# Designing a minibinder against a basic surface on a phage protein

The site on this phage protein mixes lysines and arginines with exposed methionine, tryptophan and other nonpolar side chains. The chemical problem for a 90-residue helical minibinder is to cover the greasy patches without stranding the charges beside them.

Target sequence: MTTTKISICNMALNQIGAKSIQSFDDHTDNARRCAVLYDQTRKALLRMHPWSCAKKRTQLAPVSTHPVFDYAHAFRLPSDFVRLYSTGSTNFEIENNHILSNLNVINLTYIYDNNNEDTWDSLLVEAMTYYMAHKLGKAITGSNAESDSAWQSLQMLLKQARAINGQERPSQDFSSNYESSLIGVRY

Starting binder: DFLDKMSPEEKEKYYKEEAKEIIEVFKLYLKLNYNVEDDKILDEVVKLFVKEYLGDWEEDAEKFLSNYIKLGNELMYKLDKVYEKYIKNN

In silico complex, binder last:
């Protein structure tokens, strides 16, 4: 069975005892709430952990405008950028949707808004299911019991995901990675 | 749609609940990504971050949420910088 936005929503709805949906366009409160919550929930989840299935590399060239001071160049963040993983540099800032740097090329590794759920690994699918169950439980039932249970399950799963990444991390932590907080966190 | 039917007071309560959850998400992020176990550190860092970038959610939760959405792509970088500065100074 292919993982989809709808299948994740239905797994979450099932956990809170609510009716399934067929699409975000259904004329039901459940479909409308899923449609409202889904994209921001996905982005929030992708911010919490450097998911391997949402890691992307690109090479950035400077834009024509220059920073006022401190840096020679500015580089526009990709439109699908969620959080930084590495710039390959110790001396940069992120400001107004740009990376500021003295380099004239940025080798960017980042977490992107992977909107194609069939490429997600099972941990991300499970995490998104719990997070949606947490959000939907608050919105649909008003009950804290199912929502709190889903939140606790999400926290435990994210701790497991962190532990797995710590075992698989590369052995390259230069000073440039030290100043990029995301690279300094190997779990 | 259902927000359109809420009174201003009901909307503010709804926005405050969303802001509270966002606060907890920032704390969870720091806990996971920096192995921070001290709740005092989590509280202080997130308070500094919120004050600098998002605004006091208890005074104006709608403004807090608007700033959160607008900051979007820079959220985690800015939070990381506030954390790093806090640790360096403490």

All structures and effects on binding here are computed, not measured. Each round applies its mutations to the binder that is the running best, and is judged against it.

## Helix 1 and the loop before helix 4

Round 1 makes E21->D and G72->E, a pair predicted to enhance affinity. In helix 1, the shorter D21 keeps the salt bridge to target K135 but gives up a hydrogen bond to H134. In the loop, where glycine only grazed target R47, E72 forms salt bridges with K43 and R47. Added charge pairing is a plausible explanation, though neither mutation is tested alone. Both carry forward.

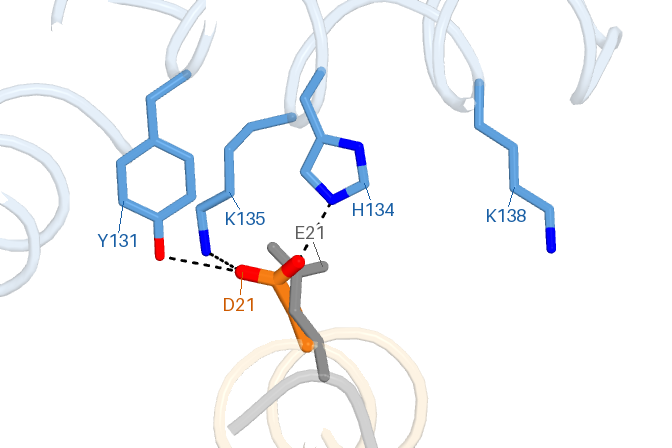
E21->D beside target Y131, H134, K135 and K138, with the old side chain gray, the new one orange and target residues blue. The close-ups each come from a single predicted structure, whose polar contacts are dashed; the discussion ignores those that don't recur across predictions.

Given N73->Y and E74->D, the round 2 variant is expected to fall short of the running best. The tyrosine spreads from target F81 and N97 onto L77 and S79. D74 keeps its hydrogen bonds to the target backbone at N96 and N97 but no longer reaches I94, and binder E72 loses its salt bridge to R47. Those losses may outweigh the wider aromatic contact.

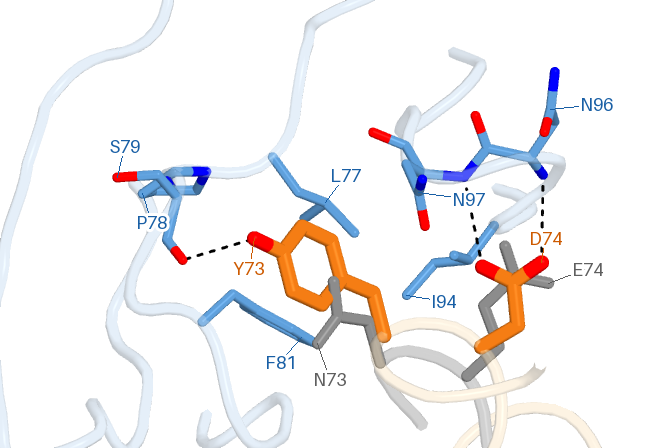
N73->Y and E74->D near target L77, F81, I94, N96 and N97.

After E74->K and K81->G in round 3, the binder is predicted to bind far more loosely. Lysine still lies against target I94 but cannot accept hydrogen bonds from the N96 and N97 backbone as glutamate did. Binder position 81 makes no lasting contact either way, although glycine could destabilize helix 4.

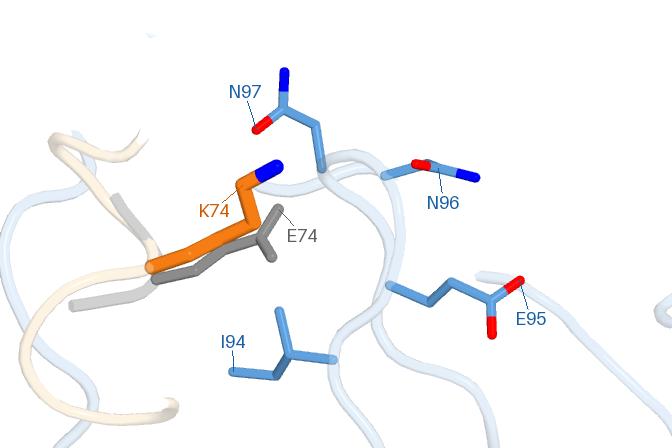
E74->K beside target I94, E95, N96 and N97.

Round 4 brings N33->A and E84->I, modelled as affinity-neutral. Binder N33, in helix 1, only skims target M48, R83 and R162 in the running best, so alanine has little to lose. I84 in helix 4 gains a contact with target I183, without evident benefit. Neither is kept.

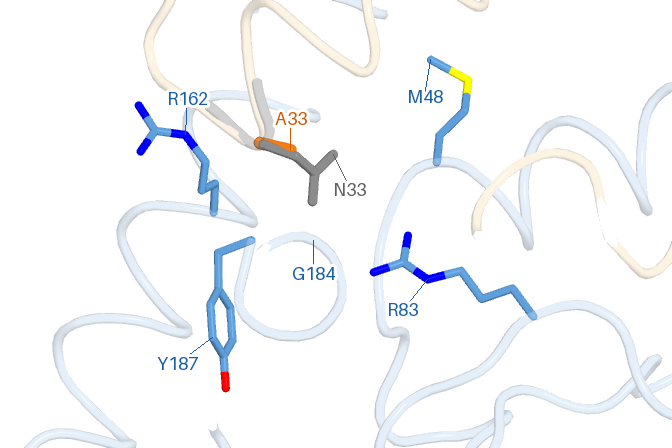
N33->A near target M48, R83, R162 and Y187.

With D21->E and N35->G, round 5 is expected to match the running best. The restored glutamate hydrogen-bonds to target H134 and pairs with K138 instead of K135, while glycine drops a faint loop contact with R162. Either acid seems to serve at 21, which points tentatively to G72->E as the useful part of round 1.

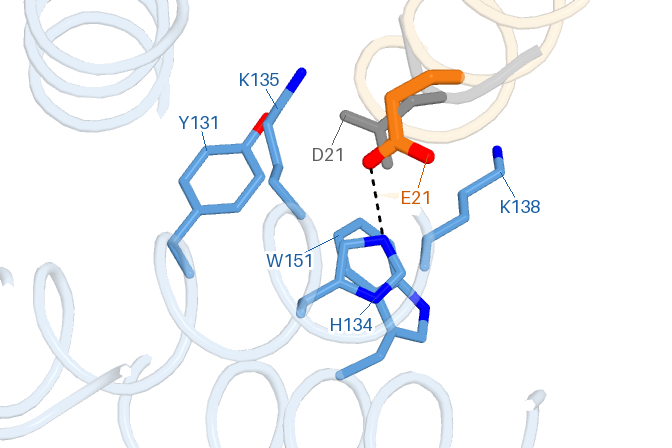
D21->E among target H134, K135, K138 and W151.

## The surface around target M48 and W151

After Y29->K and L75->F in round 6, modelled binding is much looser. Binder Y29 covered target M48, whereas lysine finds no stable partner and brings positive charge to a basic neighborhood. F75 in helix 4 still leans on target R47, but the binder shifts and its M76 leaves R83. Lost nonpolar cover and added bulk could both contribute.

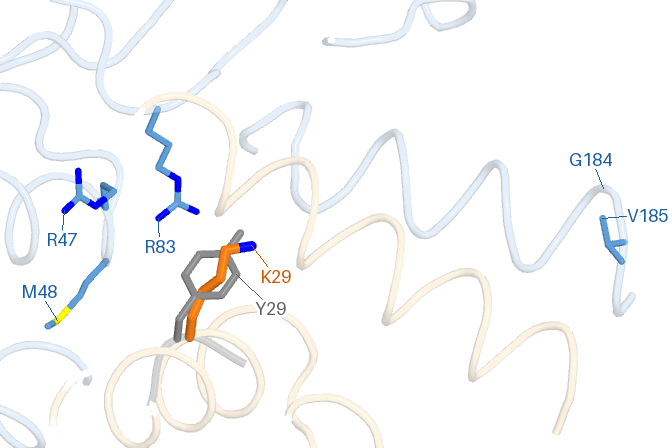
Y29->K near target R47, M48 and R83.

Round 7 combines V25->A and Y34->R in helix 1, and the prediction is enhanced affinity. Valine sat against target M48 and W151; alanine only brushes them. The binder settles differently, bringing its L28 onto M48. R34 grazes target L182 and I183, where tyrosine had no regular contact. My inference is that a smaller residue at 25 lets the helix seat better. Both mutations join the running best.

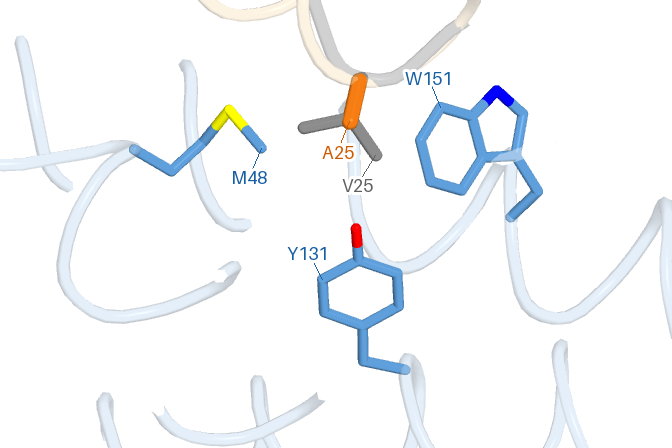
V25->A facing target M48, Y131 and W151.

Given E17->A and N73->L, round 8 is expected to equal the running best. Alanine gives up a salt bridge to target K138. Leucine stays against target F81 and replaces the hydrogen bond to N97 with simple contact. Either both polar interactions are dispensable or the changes offset each other.

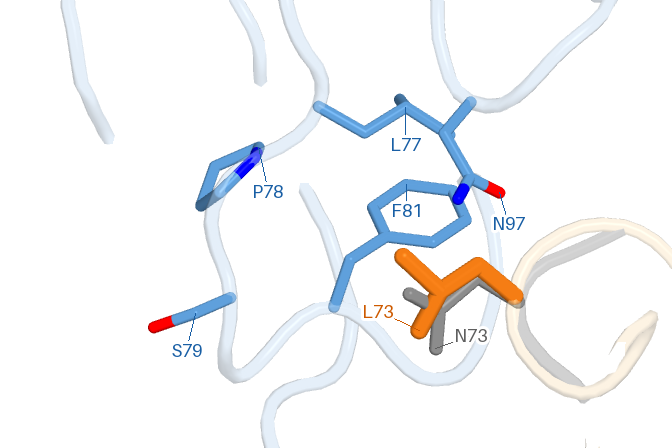
N73->L beside target L77, F81 and N97.

After D21->W and I69->Y in round 9, the binder is predicted to bind as before. D21, which in the current running best engages target H134, K135 and K138, gives way to a ring lying against H134 and W151. Y69 in helix 3 makes fuller contact with target Q40, while binder E18 and E72 lose salt bridges to K135 and R47. New packing appears to compensate for lost charge pairing.

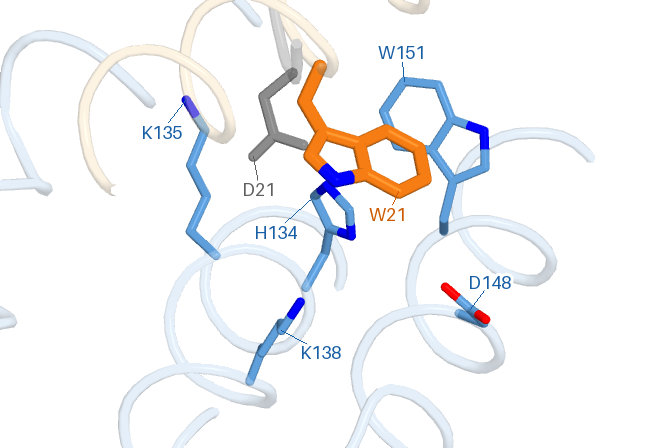
D21->W among target H134, K135, K138 and W151.

## Along the edges of helix 1

Round 10 makes E24->A and K31->V, computed to be affinity-neutral. Alanine rests on target W151, which glutamate hardly reached. K31 only skirted target Q155 and R162, and V31 hydrogen-bonds to R162 through its backbone. Neither original side chain seems to contribute much.

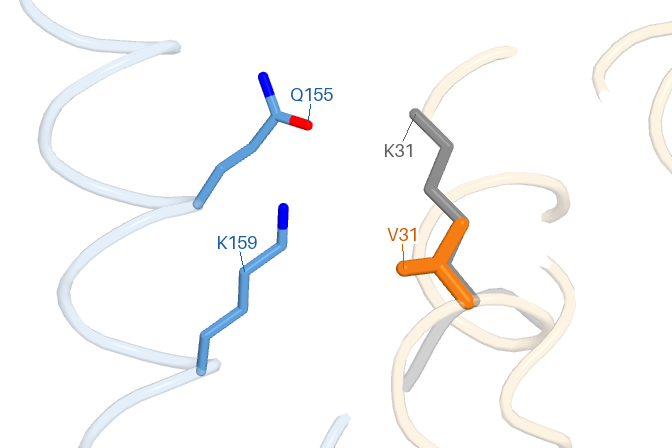
K31->V near target Q155 and K159.

With E24->Q and L28->F, round 11 is expected to draw level with the running best. Q24 lies against target W151, and F28 extends leucine's footprint on M48, W151 and Q155 to L158 and K159. Binder Y29, however, moves from M48 to R83, and E17 loses K138, so the larger ring may just redistribute contact.

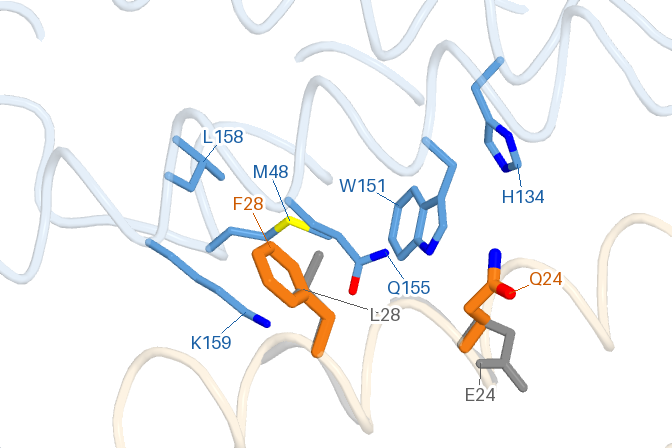
L28->F and E24->Q near target M48, W151, Q155, L158 and K159.

After D1->N and R34->I in round 12, predicted binding is about unchanged. The binder's first residue exchanges a glancing contact with target R32 for one with V36, and I34 lets go of L182 and I183. Arginine thus seems unnecessary at 34, which strengthens the case for V25->A in round 7.

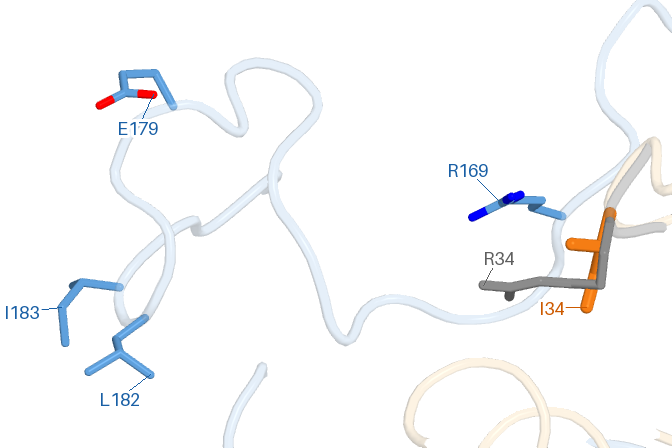
R34->I near target E179, L182 and I183.

Round 13 pairs D21->A with Y29->G and is predicted to reduce affinity. Alanine forfeits the polar bonds to target H134, K135 and K138 without supplying tryptophan's bulk. Glycine withdraws the ring from target M48 and may loosen the helix. Both replacements of Y29 accompany a predicted loss, though neither comes alone.

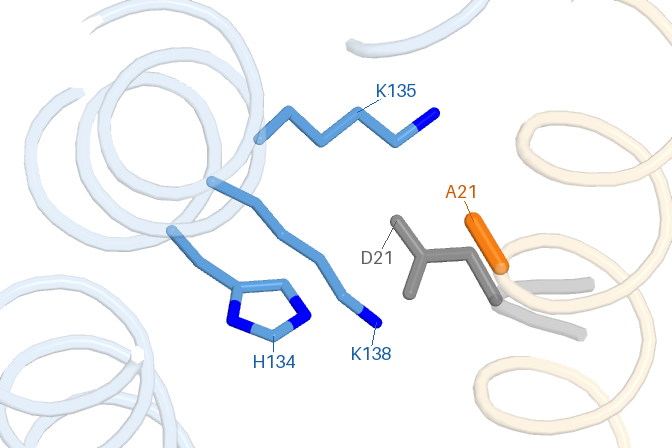
D21->A beside target H134, K135 and K138.

Given E17->D and R34->H, the round 14 variant is expected to equal the running best. Aspartate falls short of a salt bridge to target K138, and histidine makes no lasting contact where arginine skimmed L182 and I183. Both positions again look peripheral.

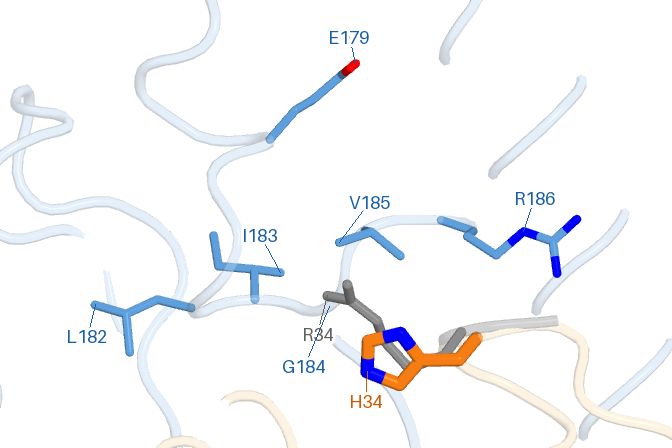
R34->H near target E179, L182, I183 and R186.

## The N-terminus and the contacts around target R47

After F2->V and A25->R in round 15, the binder is predicted to bind far more loosely. Valine abandons phenylalanine's place against target R32, R33 and V36. R25 reaches target A44 and hydrogen-bonds to Y131, but puts its positive charge close to R47 and K135. Repulsion and crowding where alanine fitted are the probable causes.

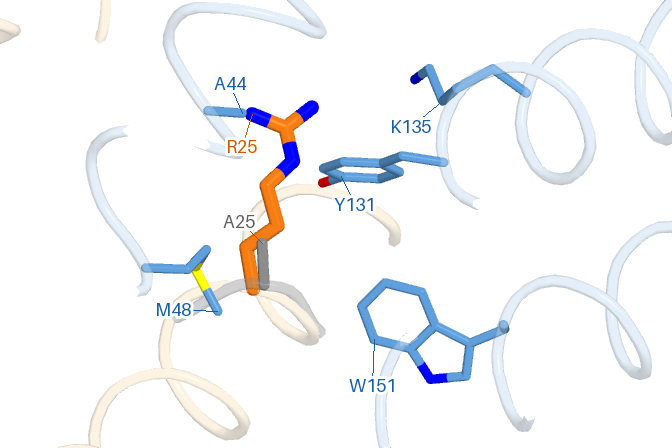
A25->R among target A44, M48, Y131, K135 and W151.

Round 16 makes F2->G and E72->Q, modelled as affinity-neutral. Glycine gives up most of the N-terminal contact, which suggests that R25 was the main trouble in round 15. Glutamine loses the salt bridges to target K43 and R47, while binder Y14 gains V36 and E74 gains packing against N96. These may compensate, but E72's charge appears less important than round 1 implied.

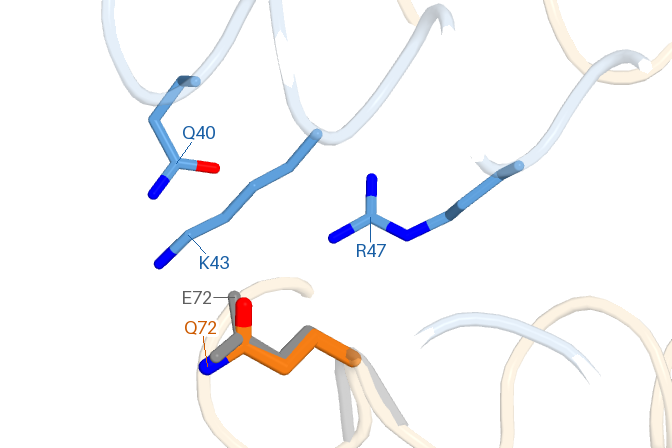
E72->Q beside target Q40, K43 and R47.

## Helix 4 and the target's strands

With L75->D and D80->W, round 17 is expected to fall far short of the running best. D75 forms a salt bridge with target R47, against which leucine had nestled, and position 80 swaps slight contact with Y178 and L182 for slight contact with F174. The binder shifts, and its Y29 leaves M48. As in round 6, leucine's fit may be hard to replace, although the tryptophan could share responsibility.

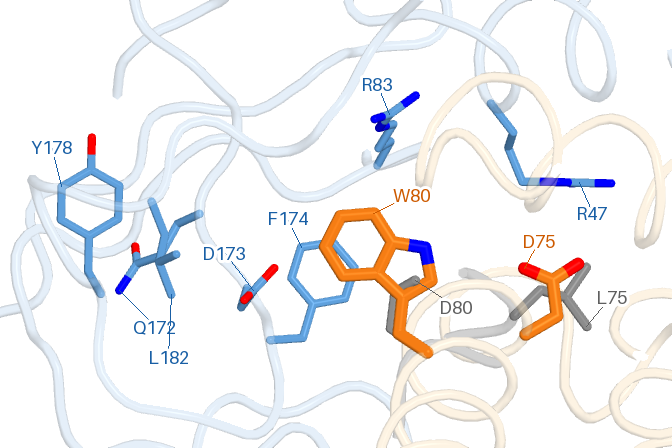
D80->W and L75->D near target R47, R83, F174, Y178 and L182.

After Y14->K and Y77->E in round 18, predicted binding is far weaker, and the complex cannot be modelled with confidence. Binder Y14 had only light contact with target V36 and L37, whereas Y77 lay across F92, E93, I94 and Y178. Replacing that ring with an acid near target E93 is the likelier cause, but there are no reliable new contacts to check.

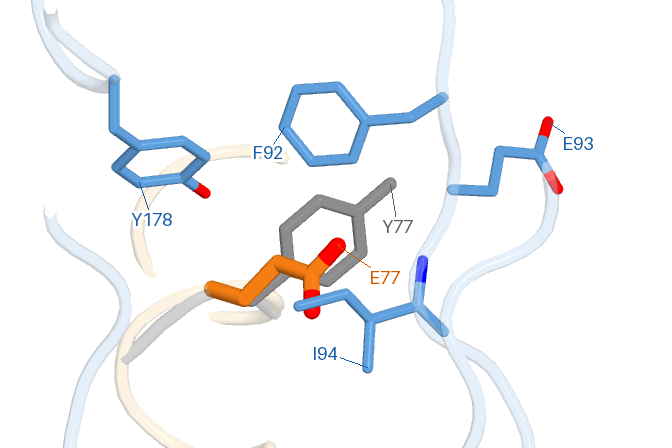
Y77->E, laid onto the earlier design's pose, beside target F92, E93, I94 and Y178.

## What this target wants

The best design overall comes from round 7 and carries E21->D, V25->A, Y34->R and G72->E. It is predicted to bind more tightly than the start, with a confidently modelled interface.

Final binder: DFLDKMSPEEKEKYYKEEAKDIIEAFKLYLKLNRNVEDDKILDEVVKLFVKEYLGDWEEDAEKFLSNYIKLENELMYKLDKVYEKYIKNN

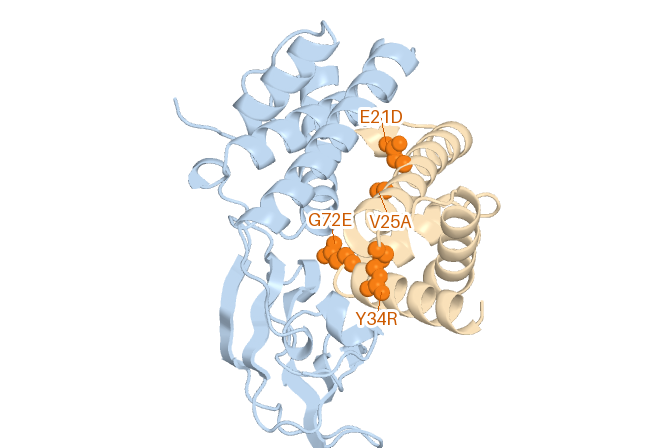
The final complex, with the target pale blue, the binder pale orange and side chains that differ from the start as orange spheres.

Since mutations came in pairs, individual preferences remain inferences. On helix 1, the predictions favor a small residue at binder position 25, with nonpolar L28, Y29 and L32 covering the target surface around M48, W151 and L158. Position 21 accepts an acid facing target K135 and K138, or tryptophan against H134 and W151.

Around helix 4, they favor binder E74 for reaching both target I94 and the N96 and N97 backbone, leucine at 75 against R47, and an aromatic at 77 over F92, I94 and Y178. Glutamate at 72 suits target K43 and R47, though glutamine is tolerated. Binder positions 2, 17, 24 and 34 look permissive.

The predictions argue against positive charge at binder positions 25, 29 and 74, against shortening E74, and against trading the nonpolar contacts at 75 or 77 for an acid, even where a salt bridge is on offer.